# An antibody Fv against a Streptomyces phosphopantetheine-binding protein

Target sequence: MDDEPFFRLIIDMLDELQEAPNTVAALSDPVTGPDINLFDAGLLRSLTVVRLLRALEDHFDVRVPVEQYGMEAFFTLRSIREMMMPLLGAGKQADVK

Starting Fv, heavy and light variable domains: VH: QVQLVQSGAEVKKPGSSVKVSCKASGGKSYDRFISWVRQAPGQGLEWMGWIIHVADLTNYAQKFQGRVIITADESSNTAYMELNSLKSEDTAVYYCAKKELEFLEIDDEHLIKPKDIWGQGTMVTVSS VL: DIVLTQTPLSLPVSLGDQASISCRSSQSLLDSDGNTFLHWYLQKPGQSPKLLIYKVSNRASGVPDRFSGSGSGTDFTLKISRVEAEDLGVYFCSQVDENLIRTFGAGTKLELK

Predicted structure:
């Protein structure tokens, strides 16, 4: 449940981008939703990945280095979170210079 | 149509603390990326810190590290900024600001534009 | 922290003038992907700041096309092609660094001569 607010944010972004009526319902189970393959389920396509990336970058004022991540980073809500959390500063050891 | 409403003005003595609230109406209660910015009379904007509630992360400007605590309460859709050990130099208007996205369709293109929502400001006066 | 230096601090204009405001950063804000998180805000008297331009050159929703932003590296410019009365106020540049630390320039007051 600690990750539920983050998944909810992504679900709402996907809902806005897909114009699909079932995006929220399909992903809302907190046990199964985070690991649903978004491409296999038809909830994300190549075109909408670019728009989701733009939404994440503009929402957080953060660069997402897509050249370092394959398409697999977008396969599930969980993999999207795993990509984003270090970029937002999670786990940083203050390597300031 | 998200709106941020801040708590009312406060007059404080040096050495005390202040806790300013920032309640969001509308929008998603779990999506609170809230920044706190202050403005001393006649001066510019000074960023104090932010909370990214969805990631359970906070960060503070170096100047305020150790004196400021930014928190959020999802159940009340309210963020808080507490500033301790107040000095007269802390007299300022304190703003909260929230990042939102606007999803638009213009000329058969889907556009995503950022939209900042700012609270009305809370005057904190520190005087002996 | 990255320091933003705005010039001028005060810019007297007549309505209809062109106006140009500079923001210089203490470090390069270069972004290899074309994302440079340099933003411009307008604060009108008695109001909260309002986002005007984001990521150097993109107008926020509802911002007229007489506002434009440009620049790269350390030097950024906000231009107003024809100043109107509602454009008066204080303009701030702002940046967000790789650690999501934000700083503001000192502001430029656009005011009538």

The site on this phosphopantetheine-binding protein spanned helices and adjoining loops. The heavy chain covered hydrophobic target residues, including Pro5, Phe6, Leu9 and Phe60, while the light chain faced charged ones, including Asp61 and Arg63. Every structure and binding outcome described here was computed, not measured.

Numbering runs sequentially along each chain. Binder residues are labelled heavy or light, and all others belong to the target. Each mutant was compared with the parent sequence, meaning the best design up to that point.

## Arg63 and the helical face

The binder was first changed by heavy Pro114 to Ala and light Asn35 to Ile. What followed was a predicted enhancement of binding. In CDR-L1, light Asn35 had hydrogen-bonded to Glu57, whereas the isoleucine packed against Arg63, whose long aliphatic stem can accommodate a nonpolar neighbour. Heavy position 114 had no lasting contact either way, although heavy Phe103 in the same loop gained packing on Ala55. The two mutations could not be credited separately, and both entered the parent sequence.

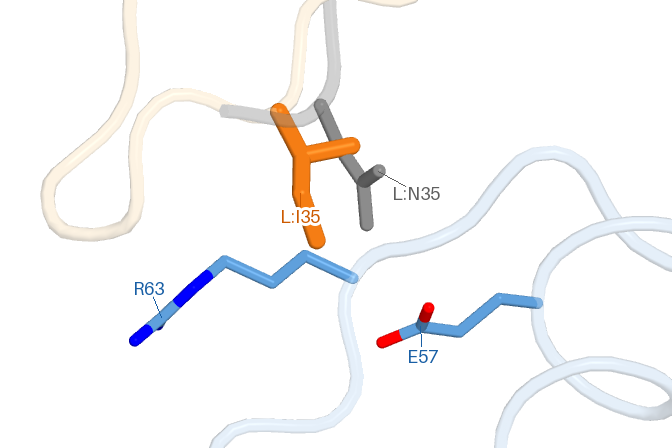
Light Asn35 to Ile beside Glu57 and Arg63, with the old side chain gray, the new one orange and target residues blue. Throughout, dashed lines are the polar contacts of just the one model drawn; the text counts only contacts that most of the models share.

In terms of predicted binding, heavy His110 to Ile with light Asp31 to Tyr left the binder on par with the parent sequence. Heavy position 110 moved from Arg51 to the hydrophobic Leu17, and heavy Glu109 formed a salt bridge with Arg51. The light-chain tyrosine still lay against Arg63 but lacked the aspartate's salt bridge. Gains and losses may have cancelled, and neither mutation was kept.

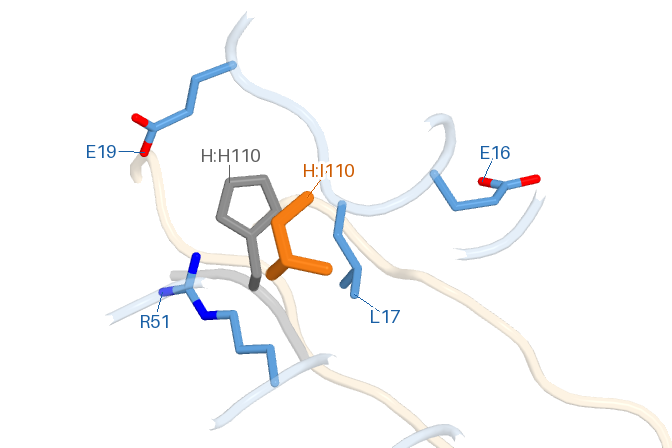
Heavy His110 to Ile, with target Glu16, Leu17, Glu19 and Arg51.

Under heavy Asp31 to Leu and light Leu100 to Glu, modelled binding was impaired. Heavy position 31 lost its hydrogen bond to His59, which a leucine side chain cannot make. Light Leu100 had rested on Val62 and Leu88, but glutamate only grazed them, plausibly because a charge suited that greasy surface poorly. Heavy Arg32 also took over from heavy Tyr30 at Leu9 and Asp12. The parent sequence stood.

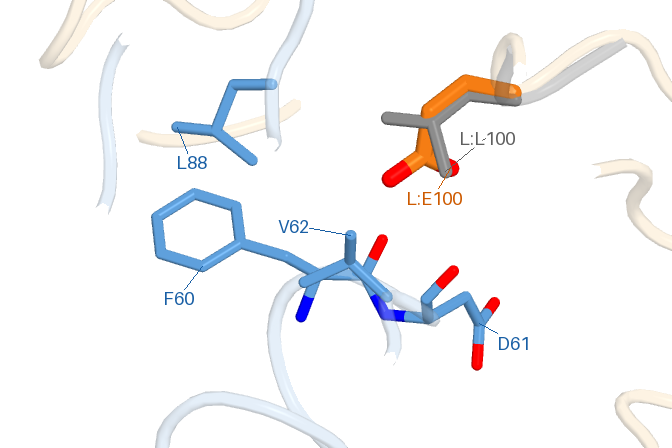
Light Leu100 to Glu, with target Phe60, Asp61, Val62 and Leu88.

Heavy Ala55 to Arg with heavy Ile112 to Leu was likely a major setback. Locally, little was lost: the arginine still touched Met85, and the leucine added Asp58 to the isoleucine's contacts with target Arg54 and Ala55. However, the binder shifted on the target. Heavy Tyr30 left Leu9 and Asp12, and heavy Lys28 lost its salt bridge to Asp12. Fitting a long, charged side chain into an alanine's space may have forced the move. The mutant was dropped.

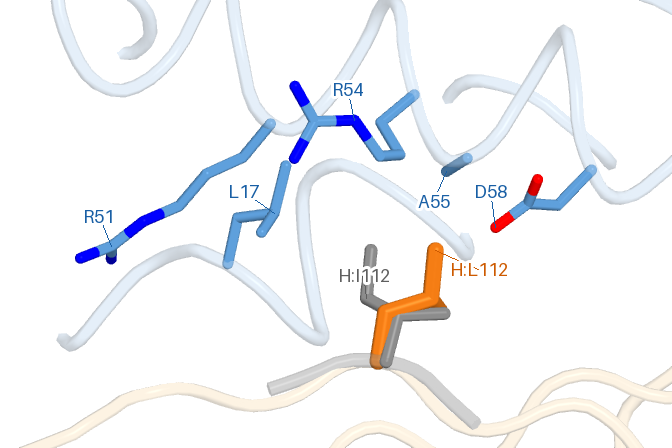
Heavy Ile112 to Leu, with target Leu17, Arg51, Arg54, Ala55 and Asp58.

## Around His59 and Phe60

Owing to heavy Tyr30 to Val, heavy Leu101 to Ile and light Tyr54 to Arg, the complex was predicted to weaken greatly. No reliable placement of the binder emerged, so only the old contacts offered clues. Heavy Tyr30 had covered Pro5, Arg8 and Leu9 while hydrogen-bonding to Asp12, a double role beyond valine. Heavy Leu101 had fitted against Ala55, Asp58 and His59, where isoleucine's earlier branching might have been awkward. Light Tyr54, in the framework, had only brushed Asp58. None of these mutations was retained.

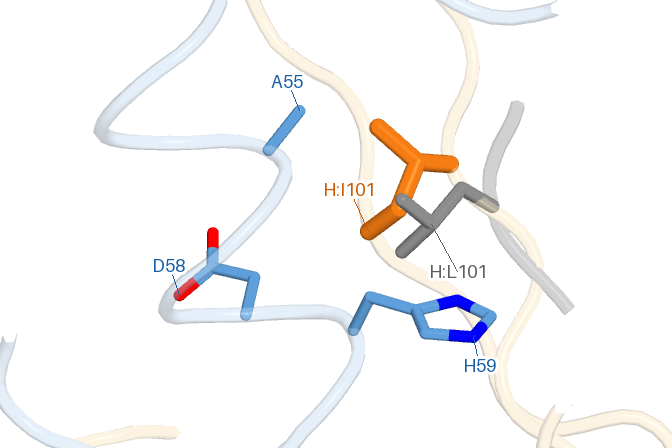
Heavy Leu101 to Ile, with target Ala55, Asp58 and His59.

The next mutant carried heavy Asp31 to Glu and light Ile35 to Thr, and its computed binding was weaker than that of the parent sequence. Glutamate preserved the charge but not the hydrogen bond to His59, suggesting that side-chain length mattered there. The smaller, more polar threonine gave up the packing on Arg63. Heavy His110 gained a hydrogen bond to Arg51, but heavy Thr58 lost its backbone bond to Gln93. The parent sequence remained.

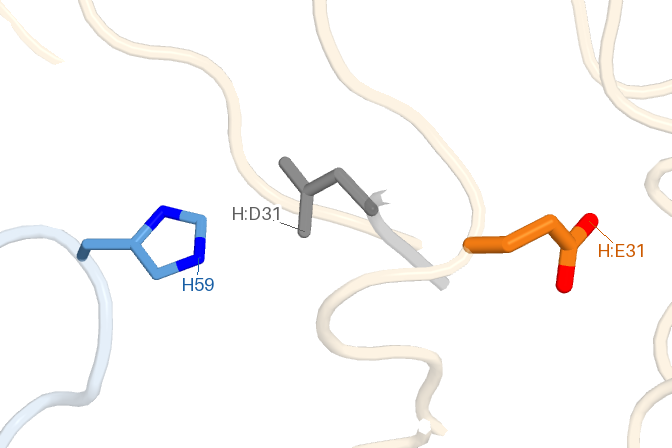
Heavy Asp31 to Glu, with target His59.

The binder was then changed at heavy Asp31 to Ile, heavy Val54 to Ala and heavy Phe103 to Ile. A severe impairment was predicted, and the mutant, which had no convincing bound arrangement, was set aside. Isoleucine could not supply the hydrogen bond to His59. Alanine offered less surface to Pro5, Phe6 and Phe60, and heavy position 103 lost the ring that had spanned Glu16, Leu17 and Ala55. Any of these could have contributed.

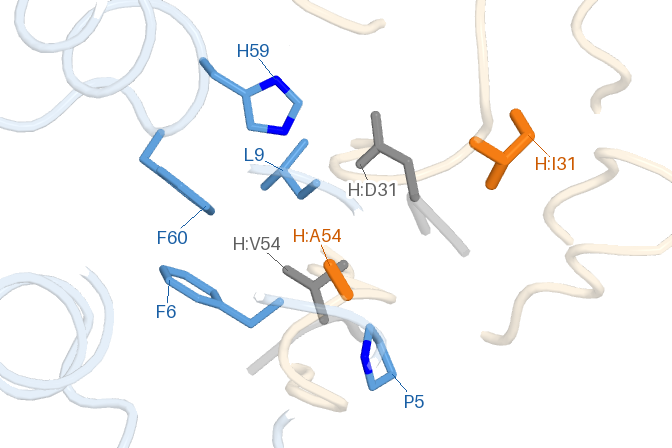
Heavy Val54 to Ala and heavy Asp31 to Ile, with target Pro5, Phe6, Leu9, His59 and Phe60.

As a binder, the mutant with heavy Phe103 to Leu, heavy His110 to Phe and light Leu100 to Tyr was presumably far inferior to the parent sequence. Its position on the target was uncertain, and it was discarded. Heavy position 103 again lacked its ring, and the residue facing Arg51 lost its polar nitrogens. Tyrosine may also have been too bulky for the leucine's place against Val62 and Leu88.

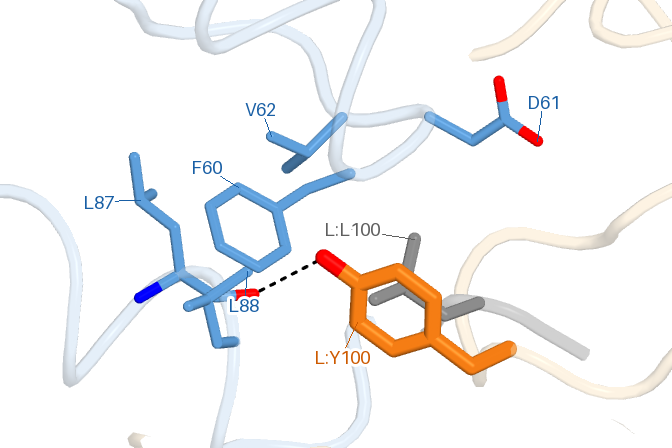
Light Leu100 to Tyr, with target Phe60, Asp61, Val62, Leu87 and Leu88.

## The N-terminal helix and Asp61

With heavy Tyr30 to Lys and light Val96 to Asn, predicted binding was impaired. Lysine might have paired with Asp12, yet it held no stable contact, and the tyrosine's packing and hydrogen bond were gone. Heavy Lys28 switched from Asp12 to Glu16. The asparagine touched Asp61 as the valine had, but light Leu100 came away from Val62 and Leu88. A complementary charge seemed a poor substitute for the ring, and the parent sequence was kept.

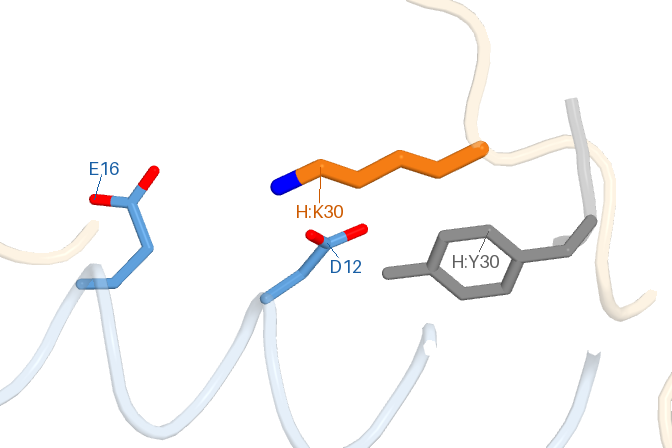
Heavy Tyr30 to Lys near target Asp12 and Glu16, with the old binder superimposed on the new pose.

Heavy Val54 to Ile, together with light Ile35 to Asn, was probably a large step backward. No trustworthy complex was obtained, and the mutant was not pursued. The light-chain mutation removed the residue that had packed on Arg63, but the starting design had docked with asparagine there. That cast suspicion on the extra carbon at heavy position 54, which may have crowded Pro5, Phe6 and Phe60.

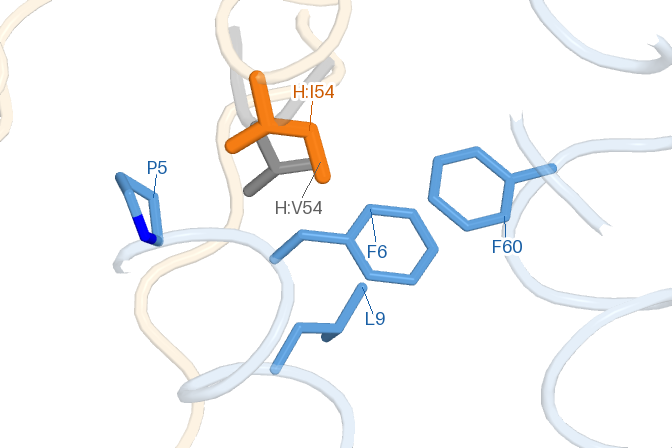
Heavy Val54 to Ile, with target Pro5, Phe6, Leu9 and Phe60.

With heavy Tyr30 to His, light Phe37 to Tyr and light Asn99 to Gln, the modelled complex weakened sharply and had no well-defined geometry. Histidine's smaller ring may have been unable to cover the first helix and reach Asp12. Light Phe37 had lain across Asp61, Val62 and Arg63, perhaps leaving no room for a hydroxyl. Light Asn99 had scarcely reached Lys92. Although each mutation looked conservative, the combination was rejected.

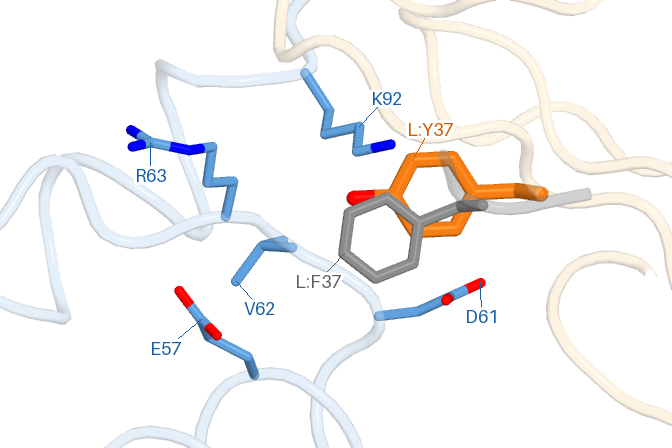
Light Phe37 to Tyr, with target Glu57, Asp61, Val62, Arg63 and Lys92.

For the mutant bearing heavy Val54 to Leu and heavy Thr58 to His, expected binding was weaker than that of the parent sequence. Leucine stayed on Pro5 but lost Phe6 and Phe60. Histidine kept the backbone hydrogen bond to Gln93 and added packing there, so heavy position 54 was the likelier cause. Both smaller and larger residues had now fared worse, suggesting a close fit for valine, though none was tested alone. The parent sequence was unchanged.

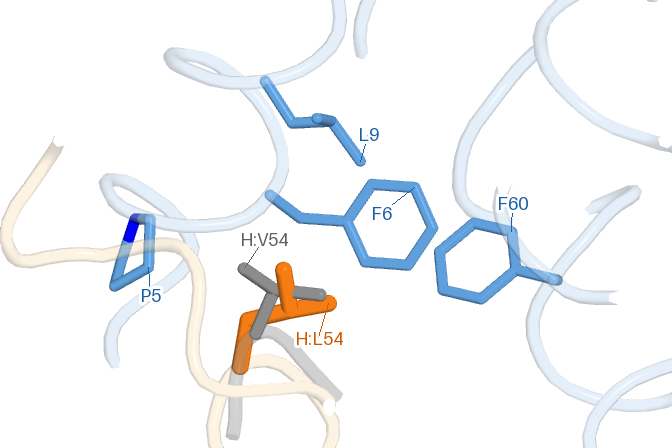
Heavy Val54 to Leu, with target Pro5, Phe6, Leu9 and Phe60.

## The target's loops and the interface rim

The binder was next altered by heavy Leu57 to Thr and light Asn99 to Asp. The predicted result was stronger binding. The leucine had lain along Leu88, Gly89, Ala90 and Gln93. Threonine kept the packing on Gly89 and Ala90 and hydrogen-bonded to the backbone of Leu88, a partner no leucine side chain could use. The aspartate turned a glancing contact with Lys92 into a salt bridge. Heavy His53 gained Pro5 and heavy Ala55 gained Leu88, while light Leu100 lost Val62. Either new polar interaction could have helped, and this mutant became the parent sequence.

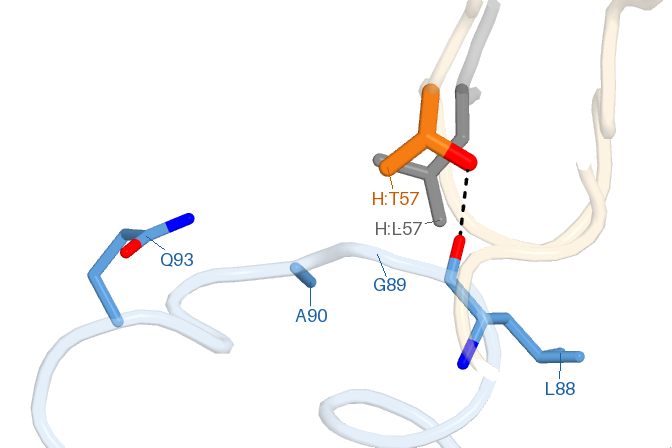
Heavy Leu57 to Thr, with target Leu88, Gly89, Ala90 and Gln93.

Heavy Phe33 to Arg, light Phe37 to Thr and light Val96 to Ser presumably made the binder far inferior to its parent sequence. It could not be placed with confidence and went no further. Heavy Phe33 had packed on Phe60, light Phe37 on Asp61 through Arg63, and light Val96 on Asp61. Replacing all of them with charged or small polar residues probably stripped the centre of the interface of its packing.

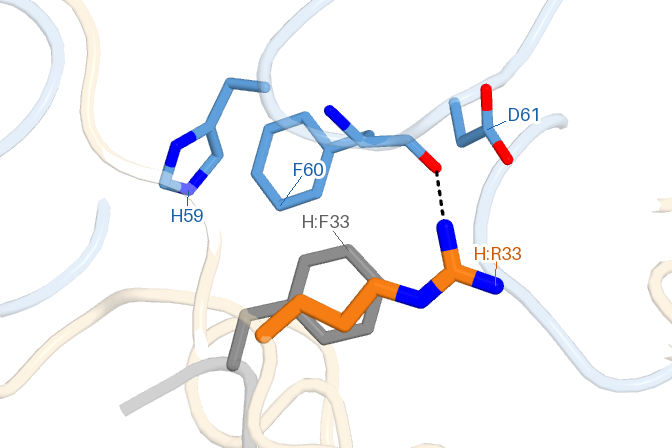
Heavy Phe33 to Arg, with target His59, Phe60 and Asp61.

Under heavy Lys99 to Arg, light Ser32 to Arg and light Asp33 to Tyr, computed binding was preserved. The heavy-chain arginine kept the salt bridge to Asp61 and the hydrogen bond to the Asp58 backbone, and also packed on His59. Light position 32 lost a marginal contact with Arg63. The tyrosine still packed on Arg63 and gave up the salt bridge, but replaced a like-charge approach to Glu67 with packing and a hydrogen bond. The exchange appeared even, and the parent sequence stayed.

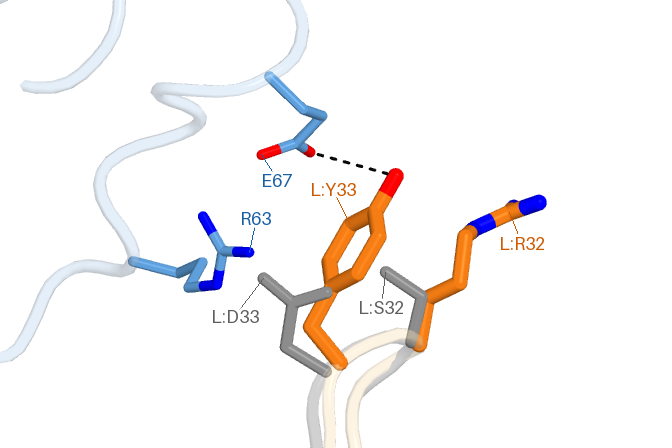
Light Asp33 to Tyr and light Ser32 to Arg, with target Arg63 and Glu67.

Heavy Arg32 to Leu, heavy Asp116 to Glu and light Ile101 to Arg were likely an improvement together. None of these positions held a steady target contact before or after, so direct contacts did not explain the result. Their neighbours did respond: heavy Asp31 packed on Leu9 and light Leu100 regained Val62, perhaps through small loop adjustments. All three mutations were adopted.

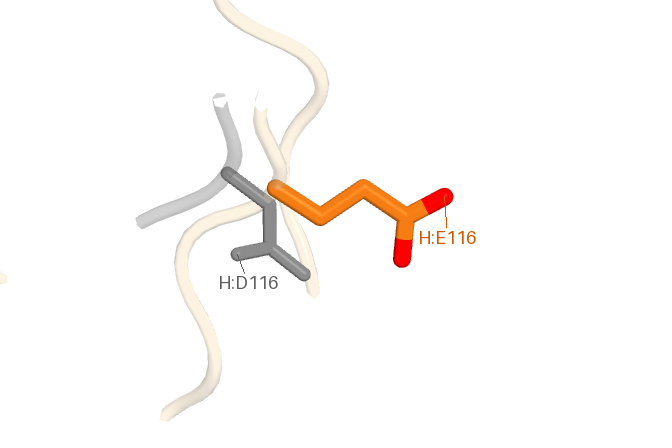
Heavy Asp116 to Glu, with no target residue near enough to be drawn.

## What the target wanted

That last mutant was the best design, with a confidently modelled interface and far better predicted binding than the start. It carried Leu32, Thr57, Ala114 and Glu116 in the heavy chain, and Ile35, Asp99 and Arg101 in the light chain.

Final Fv: VH: QVQLVQSGAEVKKPGSSVKVSCKASGGKSYDLFISWVRQAPGQGLEWMGWIIHVADTTNYAQKFQGRVIITADESSNTAYMELNSLKSEDTAVYYCAKKELEFLEIDDEHLIKAKEIWGQGTMVTVSS VL: DIVLTQTPLSLPVSLGDQASISCRSSQSLLDSDGITFLHWYLQKPGQSPKLLIYKVSNRASGVPDRFSGSGSGTDFTLKISRVEAEDLGVYFCSQVDEDLRRTFGAGTKLELK

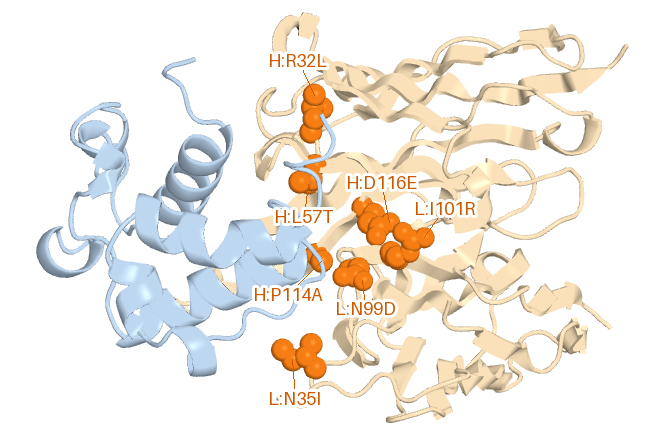
The final complex, with the target pale blue, the binder pale orange and side chains that differ from the start as orange spheres.

Because mutations always came in groups, preferences at single positions remained inferences. The predictions favored closely fitted nonpolar side chains at the centre: heavy Val54 on Pro5, Phe6, Leu9 and Phe60, heavy Phe33 on Phe60, and a small heavy Ala55 by Met85 and Leu88. Heavy Leu101 and heavy Phe103 covered the helical face around target Ala55, while light Phe37 and light Leu100 met Val62. Light Ile35 also suited the site, although in the final model it packed on Glu57 rather than Arg63.

The favored polar groups had the reach to meet a specific partner: heavy Tyr30 for Asp12, heavy Asp31 for His59, heavy Thr57 for the Leu88 backbone and light Asp99 for Lys92. Asp61 paired with positive residues at heavy 99 and light 102. Aspartate and tyrosine both appeared acceptable beside Arg63, at light 31 and 33. The predictions argued against removing the central aromatic rings, resizing heavy Val54, replacing heavy Asp31, or putting charges against the hydrophobic patches.